Designing a nanobody against peptidyl-tRNA hydrolase

The target is a peptidyl-tRNA hydrolase from an opisthokont, an enzyme that frees tRNA from unfinished peptides. The binder is a 117-residue nanobody.

Target sequence: MVVGNQLNGIQYQLNGSQLNATVLGGAGLIMFILRRRVRPFVTMPTGECKLVILVRTDLNMTKGKAAAQCCHAVLETYKQATRNYPEMVQRWEDLGQPKITLKVESDAELGELVSKARKAGLAAQAIRDAGRTQLIPGTRTVAAIGPGPAKMIDIITGHLKLY

Starting binder: EVQLVESGGGLVQPGGSLRLSCAASGGTISDDVIGWFRQAPGKEREFVAAISVDEGLTAYADSVKGRFTISADNSKNTAYLQMNSLKPEDTAVYYCAKWDIFRNRDWGQGTLVTVSS

This is the structural model for those sequences.
């Protein structure tokens, strides 16, 4: 039986599989133990998923620096998304981890987009440079948003040009 | 293979209104994000507005917020851009496009909007 949250049994997704709660007349203890599993992932969209990377072009980073910062951003959002949205991450991985890089032209723009993404419930992380190059230490250089529903990410970032 | 055709452009006075259409054929628009872009002479193509048709989510460039409204009519398989309070700086060729996951798109001929007294 598939149970959302309130029926005689509760269905959980555990280790990426669907778990049916067993309901027995006098066995309320077993049912009680299982019913408190919250499934934020049952609302995950079924459509395409992607990740976008915002690259500050106003900083004039070298190609190698920009590439390394993008890798760092993907790793940080991957860690966040794996904790909070493991089924979305699995779907994104199954789809080949689609990702694109986009231009942003200021720290303010980068911060605004990360904030919008977080308010929309998306994983989003900005990367600060450690100061081992010509950049001021703590400069936000890139950010990543996702993995998440492609349509939502496109609405938030659709005005940006490809990097 | 969804094909998109823009229409509705023309000459309009400052302060006037115009509605652009983006008609789809060869598939439905309900599964996609449809965007409007524009290109003024000598300038790069810029984002205007987008809609996620089934979800009804919209986004607008700051320069058009409050003046332009994007919408869709699934029964006509068409997206619309209602442009109000038009200004001379809105003069451009307007394009609609469907985004794929990597934002690849084929641009059509567009529809010219001229805002001039």
């Amino acid at each position: 039986m598939v149970v959302g949250n309130q029926l005689n049994g509760i269905q959980y997704q555990l280790n990426g599989s669907q778990l049916n709660a067993t309901v027995l007349g006098g066995a309320g203890l077993i049912m009680f133990i299982l019913r408190r599993r919250v499934r934020p992932f049952v609302t995950m969209p079924t459509g395409e998923c992607k990740l976008v990377i915002l690259v500050r072009t106003d900083l004039n980073m070298t190609k190698g620096k920009a590439a390394a910062q993008c890798c760092h951003a993907v790793l940080e959002t991957y860690k966040q998304a794996t904790r909070n949205y493991p089924e979305m991450v699995q779907r994104w991985e199954d789809l080949g981890q689609p990702k694109i890089t986009l231009k942003v032209e200021s720290d303010a723009e980068l911060g605004e987009l990360v904030s919008k993404a977080r308010k929309a419930g998306l994983a989003a992380q900005a990367i600060r440079d450690a100061g081992r190059t010509q950049l001021i230490p703590g400069t936000r250089t890139v950010a990543a948003i996702g993995p998440g529903p492609a349509k939502m990410i496109d609405i938030i970032t659709g005005h940006l040009k490809l990097y | 293979e969804v094909q998109l055709v823009e229409s509705g452009g023309g000459l309009v006075q400052p302060g006037g209104s115009l509605r652009l259409s983006c008609a789809a054929s060869g598939g439905t628009i309900s599964d996609d994000v449809i965007g409007w872009f524009r290109q003024a002479p000598g300038k790069e193509r810029e984002f205007v507005a987008a809609i996620s048709v089934d979800e009804g989510l919209t986004a607008y460039a700051d320069s058009v917020k409050g003046r332009f409204t994007i919408s869709a009519d699934n029964s006509k398989n068409t997206a619309y851009l209602q442009m109000n309070s038009l200004k001379p700086e809105d003069t451009a060729v307007y394009y609609c496009a469907k985004w794929d996951i990597f934002r690849n798109r084929d641009w059509g001929q567009g529809t010219l909007v001229t805002v001039s007294s």

The site comprises a target helix bearing Lys151, Asp154 and Ile155, the loop that follows it, strand residues Ile100 and Leu102, and loops around Lys50 and Pro98. Initially, the binder's CDR1 and CDR2 meet the helix, while CDR3 reaches across to the strand.

Every structure and binding outcome here is computed rather than measured. Numbering runs sequentially along each chain, without an antibody scheme, and residues are the binder's unless marked as the target's. Each variant is made from and compared with the baseline, the best design so far.

1. Q: How would you characterise the impact of Val33→Phe/Leu57→Gln on the bound state? A: It is predicted to be greatly destabilised. In the baseline, Val33 in CDR1 rests on target Lys151, and Leu57 in CDR2 on target Ile155. The variant has no reliable pose, so either the bulky ring or the polar amide could be responsible.

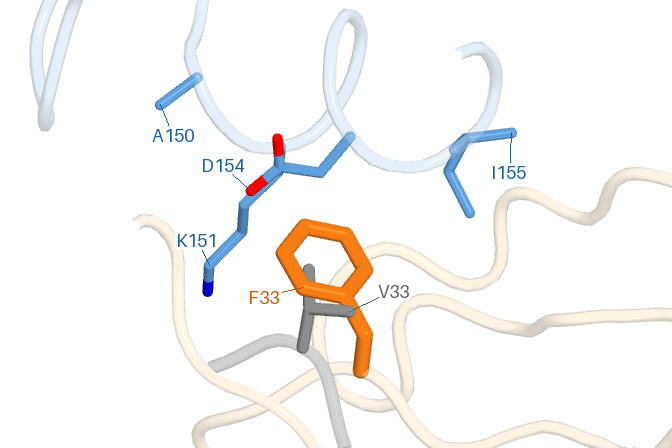
Val33→Phe near target Lys151, Asp154 and Ile155, with the old side chain gray, the new one orange and target residues blue. These views use one predicted model apiece and draw its polar contacts as dashes; some don't hold up in repeat predictions, and the text doesn't count them.

2. Q: Is predicted binding lower or higher after Val33→Leu/Thr58→Trp? A: Much lower. Val33 lies against target Lys151, while Thr58 in CDR2 only grazes target Ile155. Both replacements add bulk beside the helix and may crowd it, but the placement is too uncertain to tell.

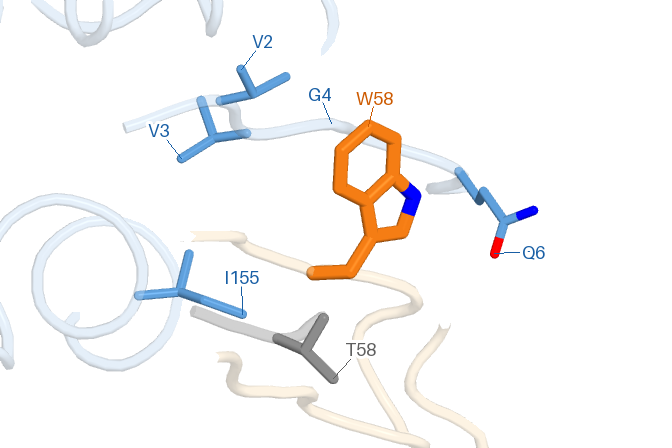
Thr58→Trp with target Val2, Val3, Gln6 and Ile155.

3. Q: What effect does Ser52→Trp/Arg103→Tyr have on binding? A: A very unfavourable one, by prediction. Ser52 in CDR2 contacts target Ile155. Arg103 in CDR3 lies on target Ile100 and Leu102, forms a salt bridge with target Asp154 and hydrogen bonds to target Thr157. With two large aromatics in their place, no dependable complex emerges.

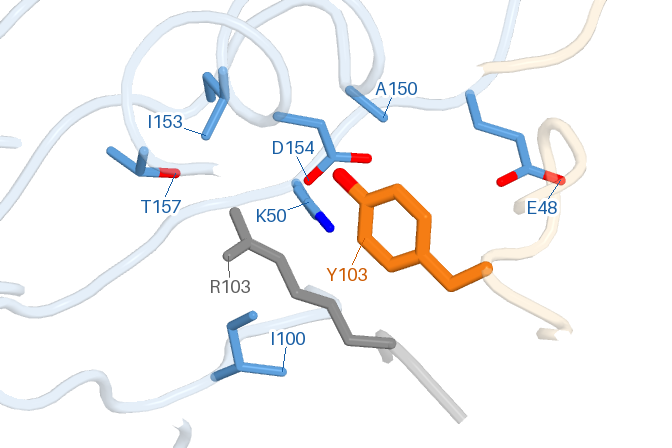
Arg103→Tyr, laid onto the baseline pose, near target Lys50, Ile100, Asp154 and Thr157.

4. Q: Is the Phe102→Gln variant predicted to bind more strongly? A: No, it appears weaker. The phenylalanine in CDR3 covers target Pro98 and Ile100, which glutamine only brushes. This nonpolar patch probably suits a ring better than an amide, and new contacts from Ile101 and Arg105 do not compensate.

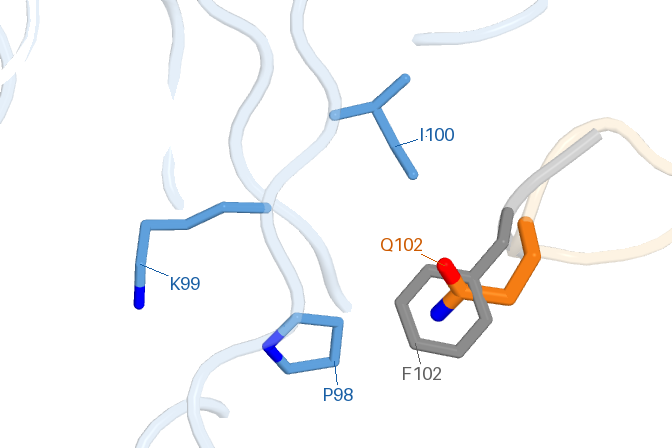
Phe102→Gln beside target Pro98, Lys99 and Ile100.

5. Q: How does Leu57→Ile affect the bound state? A: Its predicted stability is essentially unaltered. Leucine sits against target Ile155, whereas isoleucine lightly touches both that residue and target Met152. The isomers seem interchangeable here, so the baseline stays.

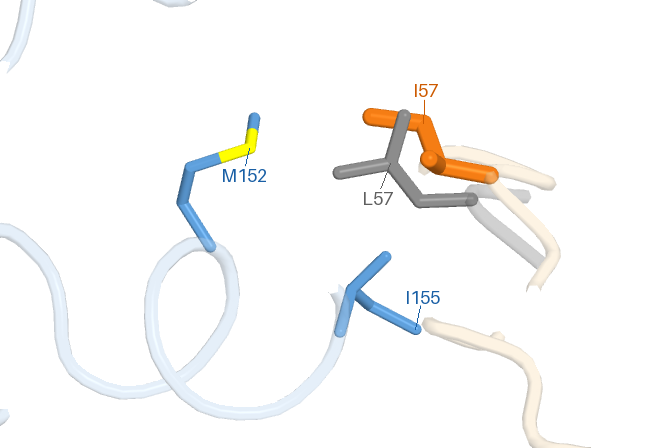
Leu57→Ile beside target Met152 and Ile155.

6. Q: Is predicted binding lower or higher after Arg103→His? A: Higher. Arginine's salt bridge with target Asp154 and bonds to target Thr157 go, but so does its positive charge close to target Lys50. In a shifted pose, histidine keeps target Ile100 and Leu102, adds packing on target Gly158 and Leu162, and hydrogen bonds to the backbone of target Gly158 and Leu160. A compact, mostly neutral ring that can hydrogen bond plausibly fits this hydrophobic spot better. This variant becomes the baseline.

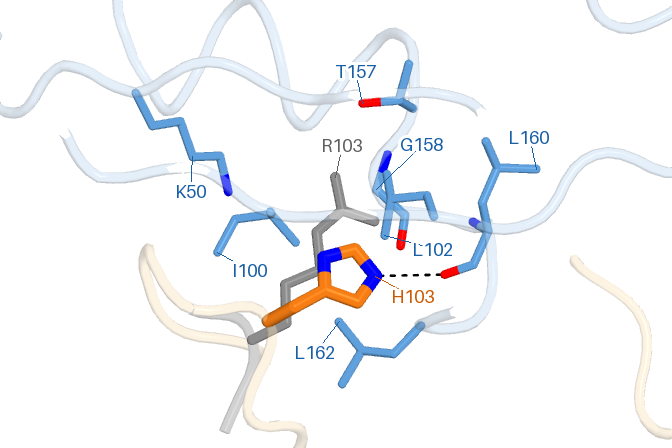
Arg103→His among target Lys50, Ile100, Leu102, Gly158, Leu160 and Leu162.

7. Q: Characterise the effect of Glu55→His/Leu57→Ile/Ile101→Met. A: Unfavourable: predicted binding suffers. Position 55 in CDR2 loses its salt bridge with target Lys151, although Asp54 forms one as the pose moves. Ile57 keeps leucine's contacts. Met101 in CDR3 retains target Glu48, Lys50 and Pro98 but loses target Ala150. No single mutation can be blamed.

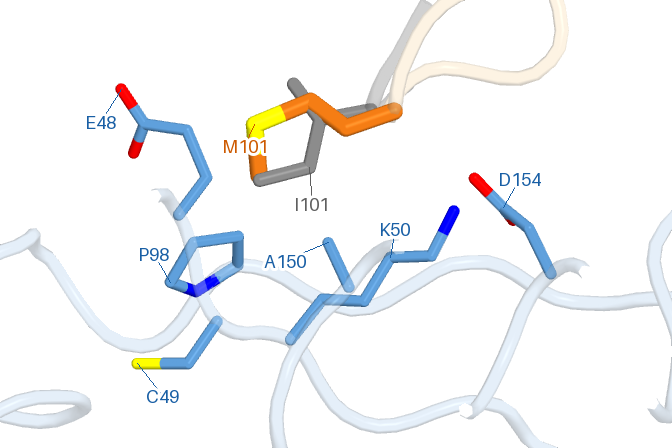
Ile101→Met near target Glu48, Lys50, Pro98 and Ala150.

8. Q: Is the Phe102→Leu/His103→Tyr/Arg105→Tyr variant predicted to bind more strongly? A: No, far more weakly. In the baseline, Phe102 covers target Ile100, while His103 and Arg105 hydrogen bond to the target backbone between Gly158 and Leu160. Replacing all three CDR3 residues may disrupt that network, though the model offers no trustworthy pose to inspect.

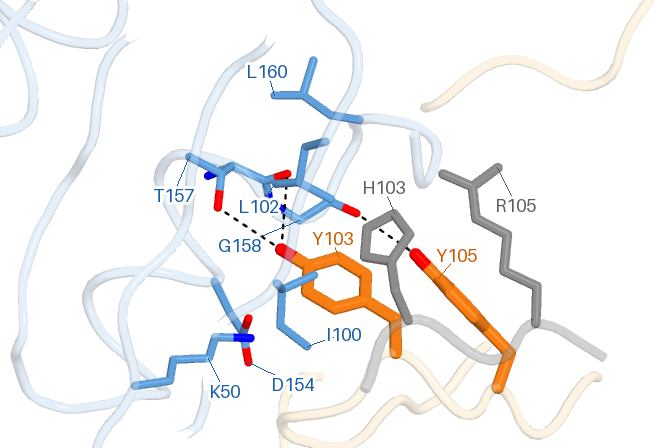
His103→Tyr/Arg105→Tyr with target Ile100, Leu102, Gly158 and Leu160.

9. Q: What is the impact of Val33→Phe on the bound state? A: It is predicted to be severely destabilised. Valine now nestles against target Lys151 and Asp154, and phenylalanine alone is enough to leave the docking uncertain. The likely reason is too little room against the helix, which could also explain variants 1 and 2.

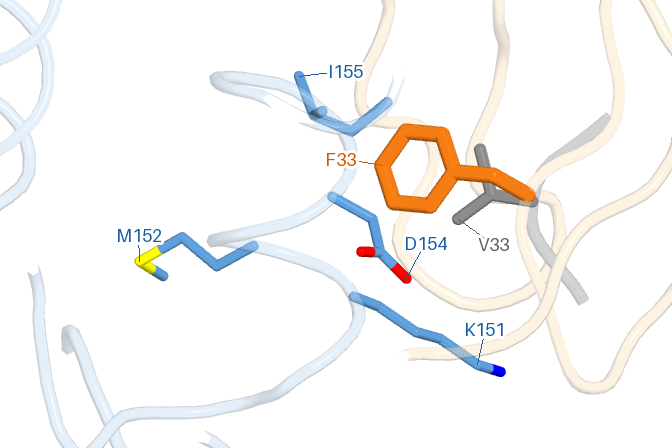
Val33→Phe, laid onto the baseline pose, beside target Lys151, Met152, Asp154 and Ile155.

10. Q: Is predicted binding lower or higher after Ala50→Gly/Leu57→Ile? A: Lower. Position 50 in CDR2 skims target Ile155 either way, while position 57 keeps that residue but loses target Met152. The pose shifts, costing Glu55 and Ile101 some packing. Glycine may loosen CDR2, but its effect is not isolated.

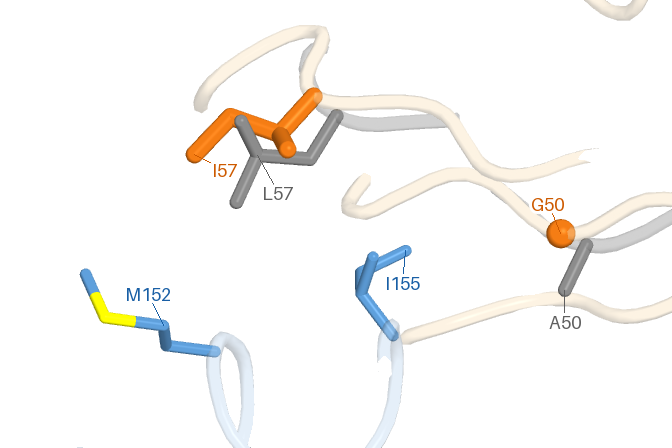
Ala50→Gly/Leu57→Ile near target Met152 and Ile155.

11. Q: Characterise the effect of Ser52→Leu/Glu55→His/Ile101→Met. A: Favourable: predicted binding improves. Leu52 offers target Ile155 a larger nonpolar surface than serine does. His55 makes no lasting contact, but in the shifted pose Asp32 takes over the salt bridge to target Lys151. Met101 lies on target Glu48 and Pro98, keeping the backbone hydrogen bond to target Lys50, and Trp99 gains one to target Gly158. Variant 7 shares two of these mutations, which hints that Leu52 matters, although that variant also differs at position 57. All three are carried forward.

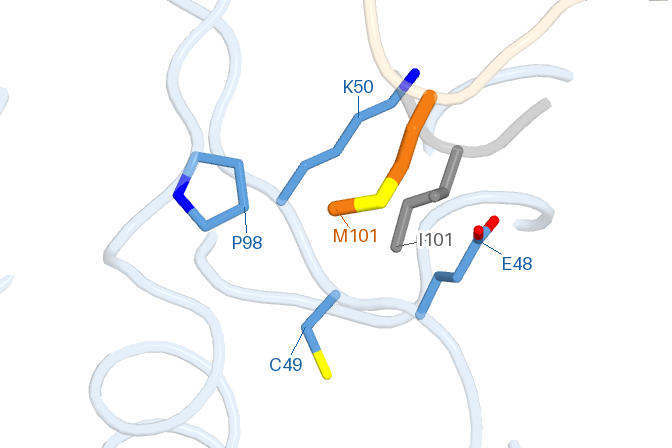
Ile101→Met near target Glu48, Lys50 and Pro98, with the old binder laid onto the new pose.

12. Q: Is the His103→Glu variant predicted to bind more strongly? A: No, it appears far weaker. Histidine sits among target Ile100, Leu102 and Leu162 and bonds to the backbone of target Leu160. Glutamate yields no credible pose, perhaps because a negative charge is costly among nonpolar groups and near target Asp154.

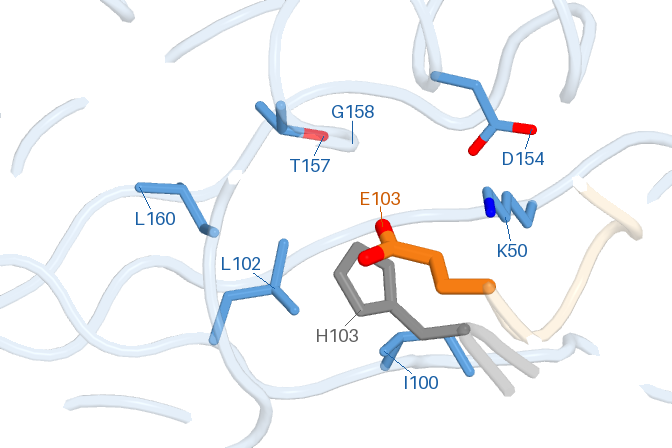
His103→Glu with target Lys50, Ile100, Leu102, Asp154 and Leu160.

13. Q: How would you characterise the impact of Met101→Arg on the bound state? A: It is predicted to be about as stable. Methionine's packing and backbone hydrogen bond give way to glancing contacts with target Glu48 and Ile100. As the pose moves, Leu52 gains target Lys151 and Phe102 loses target Ile100. These contacts do not explain the tie, and Met101 stays.

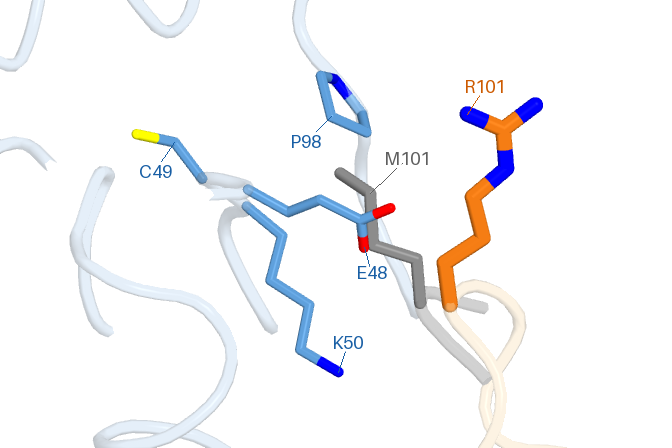
Met101→Arg near target Glu48, Cys49, Lys50 and Pro98.

14. Q: Is predicted binding lower or higher after Ala50→Leu/Ile51→Trp/Leu57→Trp? A: Far lower. Ala50 and Ile51 lie at the fringe of target Ile155, and Leu57 rests on it and on target Met152. Three larger side chains may overfill or distort CDR2, but the binder's position cannot be established.

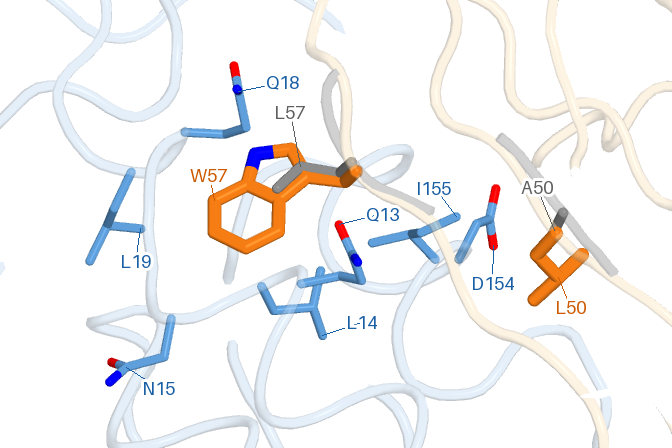
Ala50→Leu/Leu57→Trp, laid onto the baseline pose, with target Leu14, Leu19, Asp154 and Ile155.

15. Q: What effect does Leu57→Ile/Arg105→Lys have on binding? A: A favourable one, by prediction. Ile57 preserves the packing on target Met152 and Ile155. Lys105 gives up arginine's hydrogen bonds to the backbone of target Gly158 and Leu160, retaining only faint contact. Trp99 gains packing on target Asp154, while Lys98 approaches the like-charged target Lys151. The contacts do not clearly account for the gain. Both mutations join the baseline.

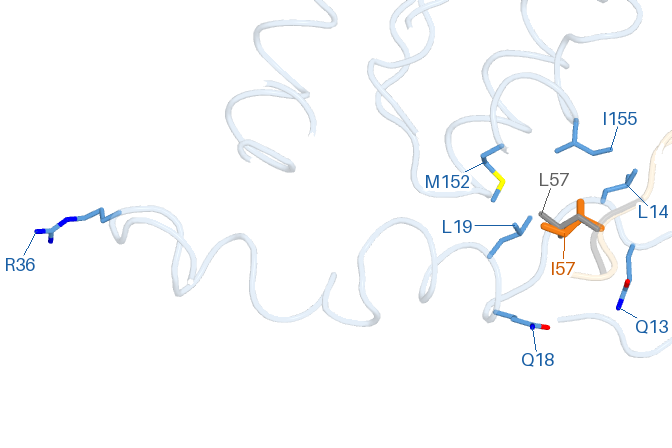
Leu57→Ile with target Leu14, Leu19, Met152 and Ile155.

16. Q: Is the His55→Glu/Ile57→Leu/His103→Arg variant predicted to bind more strongly? A: No, it appears weaker. These are all starting residues, but Glu55 does not recover its salt bridge, and Leu57 loses target Ile155. Arg103 regains target Asp154 and Thr157, yet returns a positive charge beside target Lys50 and drops the bond to target Leu160. The pose shifts and CDR1 loses packing. The result agrees with variant 6 without isolating position 103.

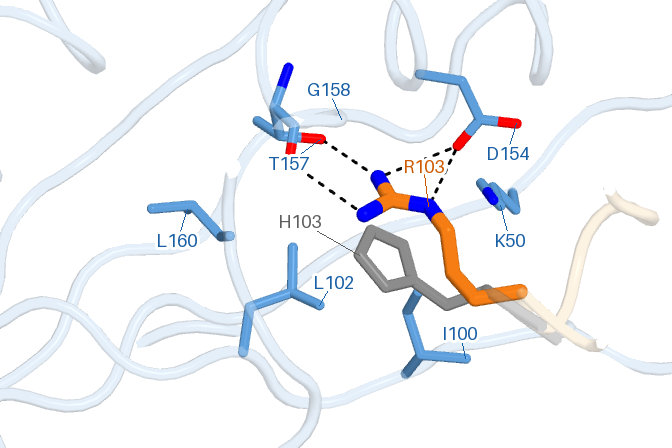
His103→Arg among target Lys50, Ile100, Asp154, Thr157 and Leu160.

17. Q: How does Thr58→Gln/Phe102→Val/His103→Val affect the bound state? A: It is predicted to be greatly destabilised. Thr58 is peripheral, but the two rings cover target Ile100, and His103 also bonds to the target backbone. Valines are shorter and lack side-chain hydrogen bonding, a plausible cause, though no convincing pose is available to check.

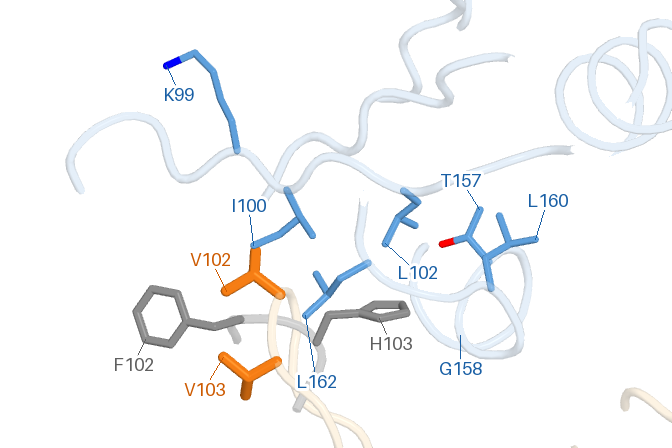
Phe102→Val/His103→Val, laid onto the baseline pose, near target Ile100, Leu102, Leu160 and Leu162.

The best design overall is variant 15, carrying Ser52→Leu/Glu55→His/Leu57→Ile/Ile101→Met/Arg103→His/Arg105→Lys. It is predicted to bind far better than the start, with a confidently modelled interface.

Final binder: EVQLVESGGGLVQPGGSLRLSCAASGGTISDDVIGWFRQAPGKEREFVAAILVDHGITAYADSVKGRFTISADNSKNTAYLQMNSLKPEDTAVYYCAKWDMFHNKDWGQGTLVTVSS

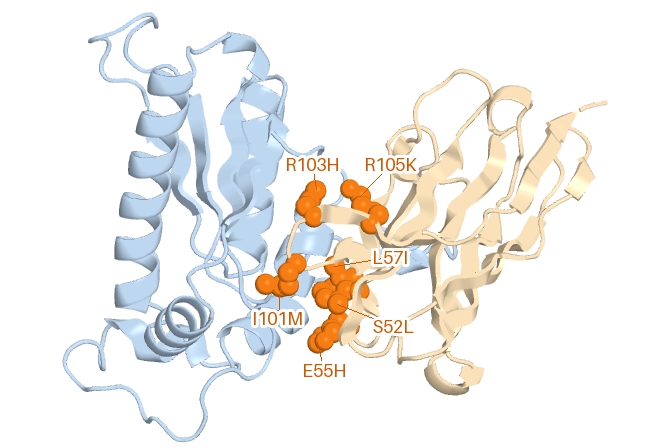
The final complex, with the target pale blue, the binder pale orange and side chains that differ from the start as orange spheres.

What does this target want? The predictions favour histidine at binder position 103, packed on target Ile100, Leu102 and Leu162 and hydrogen bonded to the loop backbone, with a hydrophobic ring at 102 beside it. Along the target helix they favour a small Val33 and medium aliphatic side chains at 52 and 57, covering target Ile155 and Met152. Trp99 spans target Asp154 and Gly158, while Asp32 and framework Glu44 pair with target Lys151 and Lys161, though none of these three is tested by mutation. Position 101 appears tolerant.

The predictions disfavour phenylalanine at 33, glutamine at 102 and charged residues at 103, especially glutamate. Tryptophan in CDR2 and tyrosine at 103 also look risky, although they appear only alongside other mutations.